Tuning a minibinder against a Giardia E2 enzyme

The target is ubiquitin-conjugating enzyme E2 from Giardia intestinalis, represented by this sequence: MEPTAEFLSEGARTERLLRELHLLSREAGVILTLPSSGYINTFYVTMKVSKGAYLGRQLTFMVDVPHKWPQIPPRFLCGYRRMFHPNVSSDGRVCLNLLRDDYEPSYTLVSLLMAILCVVEEPGLEHPLNLDAAKAVERGEWEKIVSAHLQHEQGINTFPLPDEQPVAQA

The starting design is a minibinder of 76 residues: SDENKEQVLLAALHLLAQAETQEEVDNIIEIHLGVINDSSFSLEKVLEIADRMPDSPQRRQLKAAIREFDKARRAQ

Modelled complex:
């Protein structure tokens, strides 16, 4: 028997996304920022870090839900572009197997966001994106280095709000 | 938080206005009621939120469902 493609209709996809936003709205410590336009495919989630070098900080992630979601995973981009973290790229992407090889369409946005927070709190060293940060973690220096960087930072969440973006001048 | 939930209700209103089938309307209303059930919003507040979308058969169905939900809650 041939497995059928499990693409949701546009309406069913939208309904699932709304249900997942409801779940996020219930989650303690989560701050949703939805566009006032009603366009819910891109939005922001702010979460407080409870462990590790960024303990006590609030990090904002842009959540991008592609048209073919949930068949392909959503994308997450951390707004703090100066993260010194083994699993976060310089442009704010988080490397997580649940977003690639281990992704399943049944995974909720809540579960993926919690997994992202876990990686932020407890770095993975198997396949680091940032070798210098991975070495710092291995040497027990990560928290000290991040602490020094943060003493000189104004605000850790640097995303522009989703409602307006200046157009580049010609 | 109730601030999160208000944002979700507003998003649900935009989607309700765009719904093309009764099945879509029914499903969006169900989600709307679920958000209301998790909130501390008064009936007055939730009807005020619903009024932010233009009058339509969908809005009338939503408001009727909200009133029915509220009545059932009070009967408990």
């Amino acid at each position: 028997m041939e497995p059928t493609a499990e693409f949701l209709s546009e309406g069913a996809r939208t309904e699932r996304l709304l249900r997942e936003l409801h779940l996020l709205s219930r989650e303690a410590g989560v701050i949703l920022t939805l566009p006032s336009s009603g366009y819910i495919n891109t939005f922001y989630v702010t979460m407080k870090v409870s462990k590790g070098a960024y303990l006590g900080r609030q990090l904002t992630f842009m959540v991008d839900v592609p048209h073919k979601w949930p068949q392909i995973p959503p994308r997450f981009l951390c707004g703090y572009r100066r993260m010194f973290h083994p699993n976060v790229s310089s442009d704010g992407r988080v490397c997580l197997n649940l977003l690639r090889d281990d992704y399943e369409p049944s995974y909720t946005l809540v579960s993926l966001l919690m997994a992202i927070l876990c990686v932020v709190e407890e770095p993975g060293l198997e396949h680091p994106l940032n070798l210098d940060a991975a070495k710092a973690v291995e040497r027990g220096e990560w928290e000290k280095i991040v602490s020094a960087h943060l003493q000189h930072e104004q605000g850790i969440n640097t995303f522009p709000l989703p409602d307006e973006q200046p157009v580049a001048q010609a | 938080s109730d601030e999160n939930k208000e944002q979700v209700l507003l998003a649900a209103l935009h989607l309700l206005a765009q719904a093309e089938t009764q099945e879509e309307v029914d499903n969006i209303i169900e989600i709307h009621l679920g958000v209301i059930n998790d909130s501390s919003f008064s009936l007055e507040k939730v009807l005020e939120i619903a009024d932010r979308m233009p009058d339509s058969p969908q809005r009338r169905q939503l408001k009727a469902a909200i009133r029915e939900f509220d009545k059932a809650r009070r009967a408990q």

The site spans a target helix running through T14 to R26, a strand from V30 to T33, and the loop that follows. In binder helix 1, N4 and Q7 lie along the strand and the start of the loop, H14 meets the loop farther on, and V8, A12 and L15 rest against the target helix. Binder helix 2 faces that same helix with N27, I31, G34, V35 and D38.

All structures and outcomes here come from computation, with no affinity measured. Each variant is compared with the parent, the best design up to that point.

1. What does D38->E, in binder helix 2, do? It is predicted to weaken binding, so the parent stays. D38 hydrogen-bonds to target H22 and both packs against and forms a salt bridge with target R26. Glutamate keeps the polar contacts but loses the packing, while binder E30 gains a salt bridge to target R19. Since the charge is unchanged, the longer side chain may simply fit less well here.

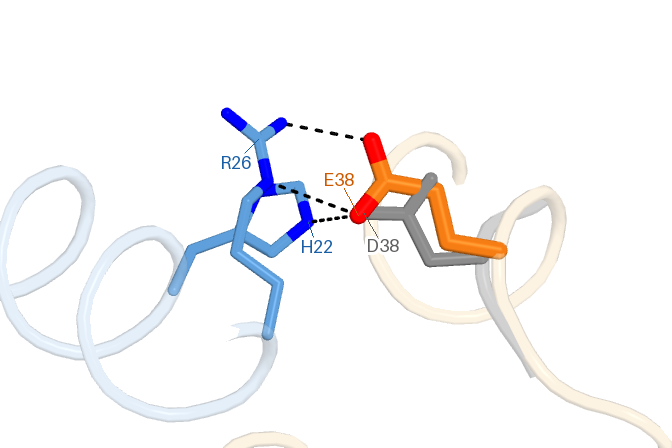
Binder D38->E beside target H22 and R26, with the old side chain in gray, the new one in orange and target residues in blue. In every panel, a dashed line is a polar contact in that particular model; a bond that most other predictions lack is treated as absent in the text.

2. What if N4->H, in helix 1, accompanies D38->E? The variant is a far poorer predicted binder and is set aside. In the parent, N4 nestles against target S25 and L32 and hydrogen-bonds to the backbone of target V30 and L32. The variant cannot be placed reliably on the target, so its contacts are unknown. The drop exceeds that for D38->E alone, suggesting that a histidine ring is a poor replacement for the small amide.

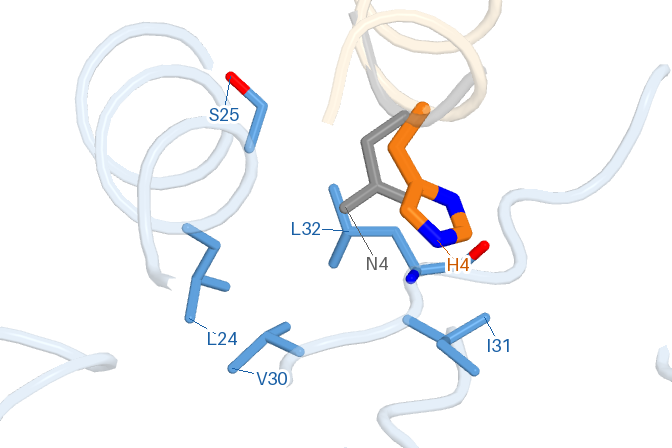
Binder N4->H, overlaid on the parent's pose, with target L24, S25, V30, I31 and L32.

3. How does N4->V fare alone? It is predicted to bind far worse and is not kept. Again the model offers no dependable placement. Valine branches close to the backbone and its side chain cannot form hydrogen bonds, so a likely cause is the loss of asparagine's bonds to the target strand.

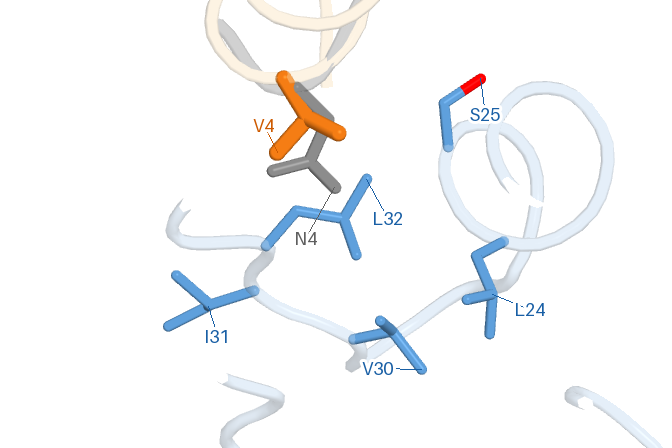
Binder N4->V, superimposed on the parent's pose, near target S25, V30 and L32.

4. What follows from F69->H, in binder helix 4? This variant is expected to be a stronger binder and becomes the parent. Neither phenylalanine nor the smaller, more polar histidine makes lasting contact with the target. Elsewhere, binder H14 gains a hydrogen bond to the backbone of target S36, and binder D38 stops packing against target R26. An indirect effect on how the helices sit is possible, but the contacts do not clearly explain the gain.

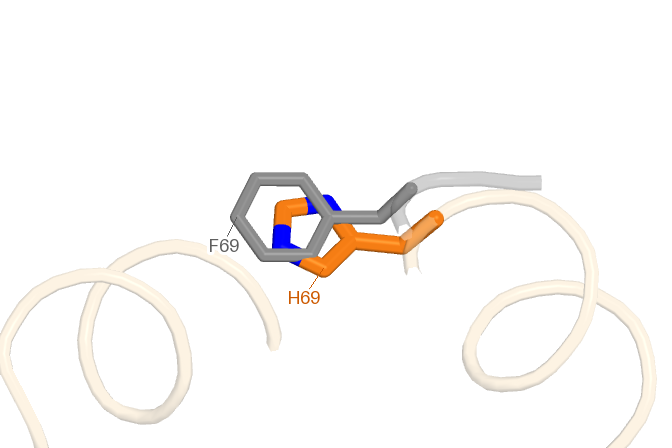
Binder F69->H, with no target residue near enough to draw.

5. What happens with H32->Y in helix 2 and R52->K in helix 3? Together they are predicted to strengthen binding, and both join H69 in the parent. Neither position engages the target steadily, before or after. The hydrogen bond from binder H14 moves from the backbone of target S36 to that of S37, binder D38 regains its packing against target R26, and binder I31 loses contact with target E15. These small shifts offer no clear cause, and neither substitution can be credited separately.

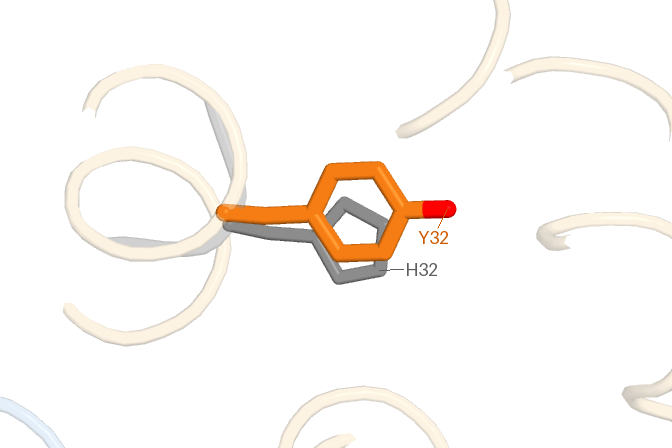
Binder H32->Y, with no target residue close enough to show.

6. How does binding respond to I31->T, in helix 2? The variant is a poorer predicted binder, so isoleucine stays. Both side chains lie against target L18 and R19, and the contact partners alone do not explain the difference. Threonine is smaller and carries a hydroxyl, so it plausibly gives less nonpolar cover to the leucine and the arginine's hydrocarbon stem.

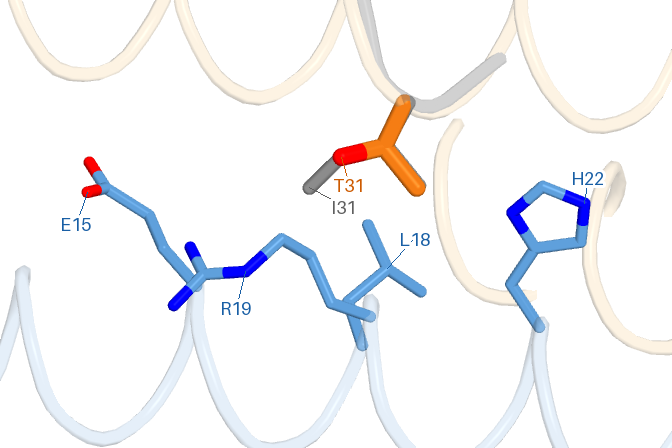
Binder I31->T among target E15, L18, R19 and H22.

7. What is the effect of Q7->L, in helix 1? It is predicted to weaken binding greatly and is discarded. Q7 hydrogen-bonds to the backbone of target L32 and L34 and leans against L34. Leucine touches both residues but bonds to neither. Although these target residues are hydrophobic, their backbone groups apparently need a polar partner.

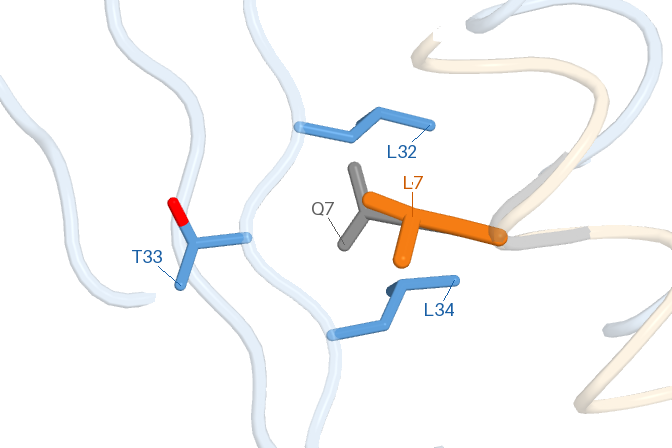
Binder Q7->L alongside target L32, T33 and L34.

8. Where does N4->S leave the design? It is expected to be a much weaker binder, and the parent stands. Serine preserves the packing against target S25 and L32 and the hydrogen bond to the L32 backbone, but the bond to target V30 disappears. A short hydroxyl probably cannot bridge the strand as an amide does, with its separate donor and acceptor atoms.

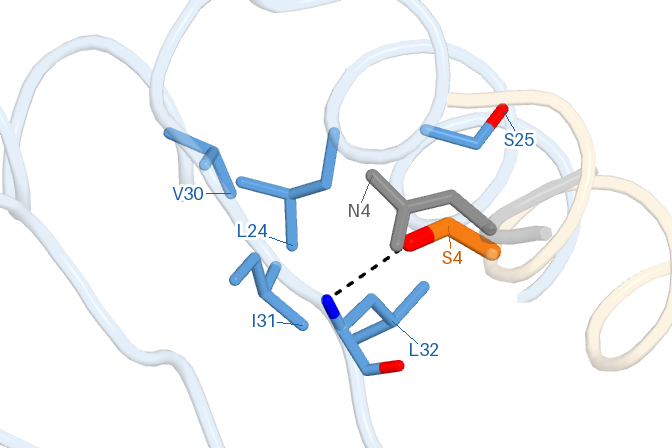
Binder N4->S with target S25, V30, L32 and their neighbors.

9. What comes of H14->R, in helix 1? The variant is predicted to bind worse and is dropped. Histidine hydrogen-bonds to the backbone of target S37 and rests on target G38. Arginine instead bonds to the backbone of target P35 and S36 and lies against S36 and S37. Its new contacts may not repay the loss of ring packing at G38 or the cost of ordering a long, flexible side chain.

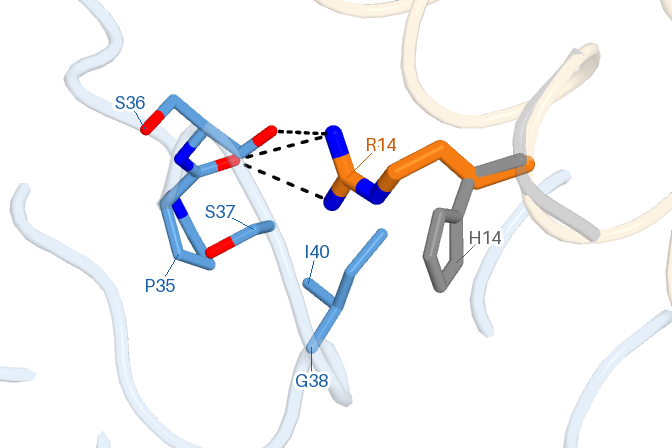
Binder H14->R beside target P35, S36, S37, G38 and I40.

10. How does Q7->D compare with the parent? It is a far poorer predicted binder, so glutamine remains. Aspartate still touches target L34, but the hydrogen bonds to the backbone of target L32 and L34 are gone. It is shorter than glutamine and, when charged, cannot donate a hydrogen bond, so both reach and chemistry probably count against it.

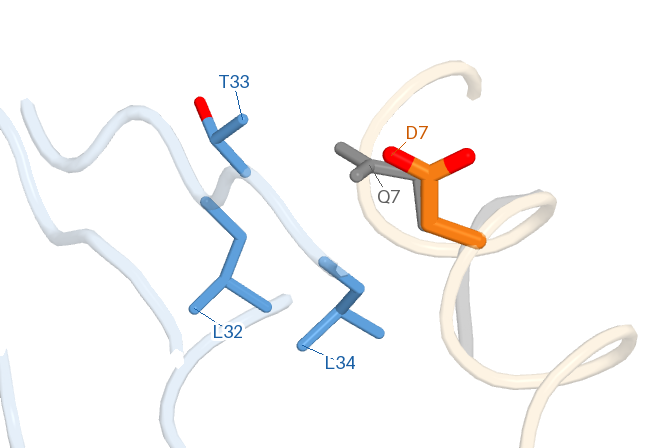
Binder Q7->D next to target L32, T33 and L34.

11. What about Q7->R? This substitution is predicted to weaken binding sharply and is not carried forward. Arginine keeps the bond to the backbone of target L32 and packs against target T33 and L34, but loses the bond to L34. Binder H14 also loses its bond to target S37. Arginine's side chain donates hydrogen bonds without accepting them, which suggests that it can do only part of glutamine's job.

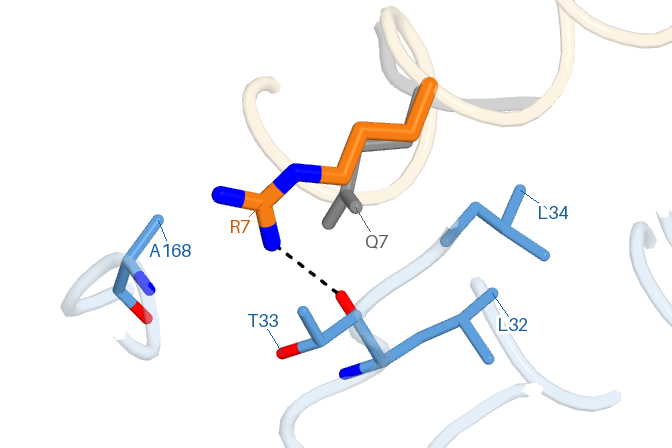
Binder Q7->R with target L32, T33, L34 and A168.

12. What results from pairing Q7->R with H14->Q? The pair is predicted to bind far worse, and neither substitution is kept. The complex is too uncertain for its contacts to be read. The parent uses both positions to bond to the target backbone, but Q7->R already has a large cost alone, so the effect of H14->Q remains unknown.

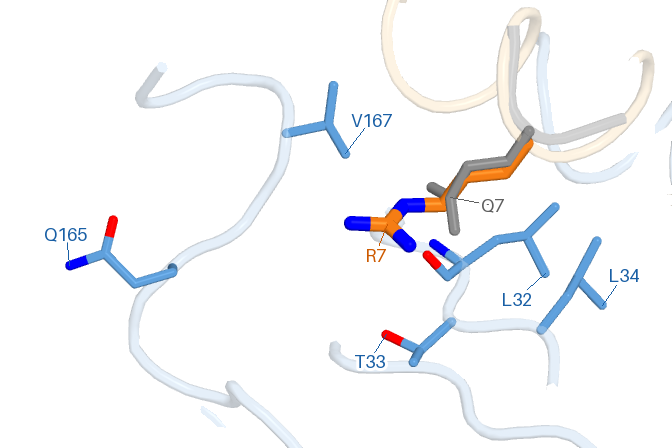
Binder Q7->R with target L32, T33, L34, Q165 and V167.

13. How do Q7->F and, in helix 2, E30->D act together? The variant is expected to be a weaker binder, leaving the parent unchanged. Phenylalanine gives up glutamine's hydrogen bonds but packs broadly against target L21, L32, T33, L34, I40 and F43. Binder V8 now reaches target H22, and binder A11 and L15 reach target I40, while binder H14 loses its bond to target S37 and binder D38 its packing against target R26. Binder E30 only grazes target R19, and D30 has no lasting contact. The decline is milder than with the earlier substitutions at position 7, perhaps because the ring's packing partly compensates, though the two changes are not tested apart.

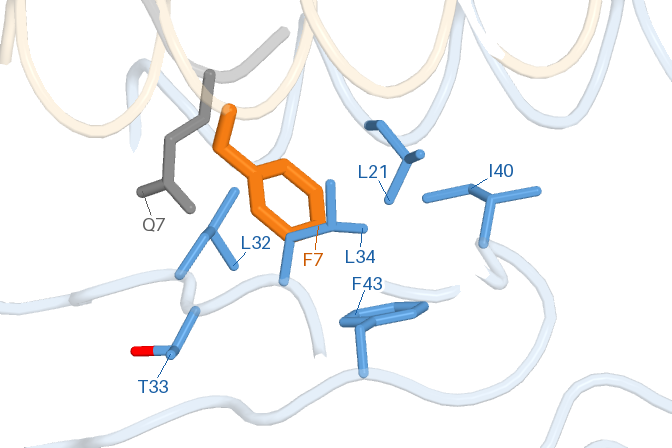
Binder Q7->F among target L21, L32, T33, L34, I40 and F43.

14. What does N4->L bring? It makes a much poorer predicted binder and is rejected. No trustworthy arrangement of the complex emerges. Leucine resembles asparagine in branching and roughly in size but lacks its polar atoms, which supports the inference that position 4 depends on hydrogen bonding to the target strand.

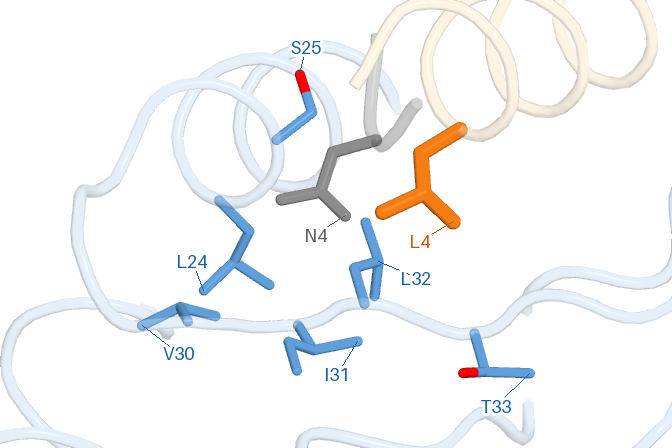
Binder N4->L, laid onto the parent's pose, near target L24, S25 and V30 through T33.

15. What is the result of E23->R, in helix 2? The variant is predicted to bind about as well as the parent, which is retained. Either side chain only brushes target E15, so the charge reversal probably lies too far out to matter. Binder H14 loses its hydrogen bond to target S37, suggesting that this particular bond is not decisive.

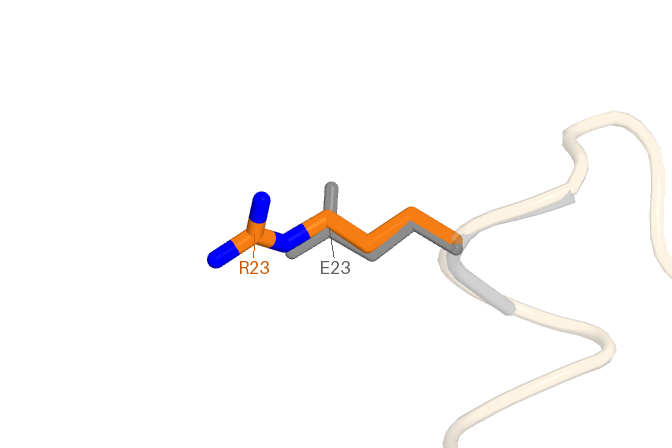
Binder E23->R, with no target residue within drawing distance.

16. How does N4->D turn out? It is predicted to bind far worse, so asparagine stays. Aspartate keeps the packing against target S25 and L32, adds target I31, and still bonds to the L32 backbone. Like serine, however, it loses the bond to target V30. With the shape nearly unchanged, the likely problem is that a charged oxygen replaces the amide's donor group beside the strand.

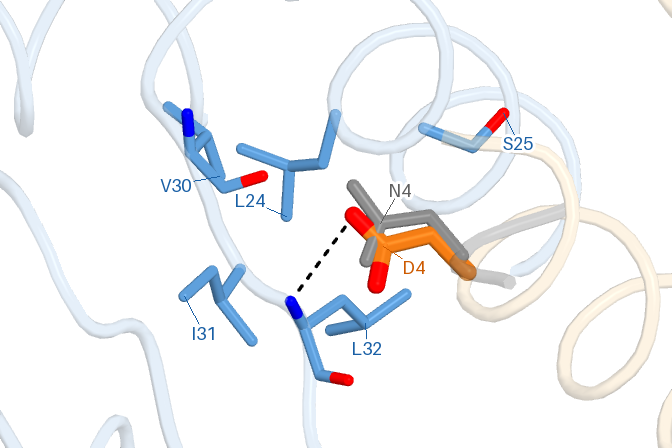
Binder N4->D beside target L24, S25, V30, I31 and L32.

17. What happens when Q7->M and V8->I are combined in helix 1? The variant is expected to be a far weaker binder and is not adopted. Its position on the target is unresolved. Methionine lacks the amide that bonds to target L32 and L34, while isoleucine adds bulk where valine meets target L21. Losing the amide could be enough, judging by the other variants at position 7, but the contribution of V8->I is not isolated.

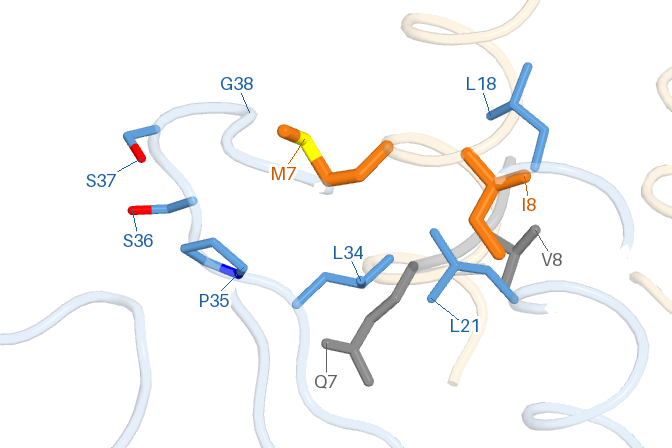
Binder Q7->M and V8->I with target L18, L21 and L34 through G38.

The best design overall is variant 5, which carries H32->Y, R52->K and F69->H and is a far better predicted binder than the starting design. Its sequence is: SDENKEQVLLAALHLLAQAETQEEVDNIIEIYLGVINDSSFSLEKVLEIADKMPDSPQRRQLKAAIREHDKARRAQ

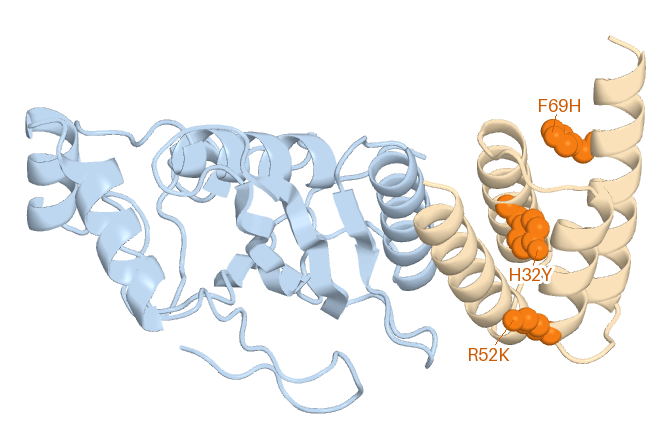
The whole final complex, with the target in pale blue, the binder in pale orange and side chains that differ from the start as orange spheres.

The final interface is modelled with confidence, and the predictions favor, above all, amide side chains that pair with the target's backbone. Binder position 4 needs asparagine to bridge target V30 and L32, and position 7 needs glutamine to bridge target L32 and L34. Every variant replacing either is predicted to bind worse, nearly always by a wide margin. Hydrophobic, charged and shorter replacements are best avoided there, even those of similar shape.

Around these anchors, the predictions prefer binder histidine 14 over arginine against the target loop, isoleucine 31 over threonine against target L18 and R19, and aspartate 38 over glutamate beside target H22 and R26. Binder V8, A12, L15 and V35 supply nonpolar packing along the target helix, and binder N27 bonds to target E15, though none of these is varied alone. The predicted gains all come from substitutions without steady target contact, so the favored approach is to preserve the interface side chains, keep binder Y32, K52 and H69, and explore the positions behind the binding face.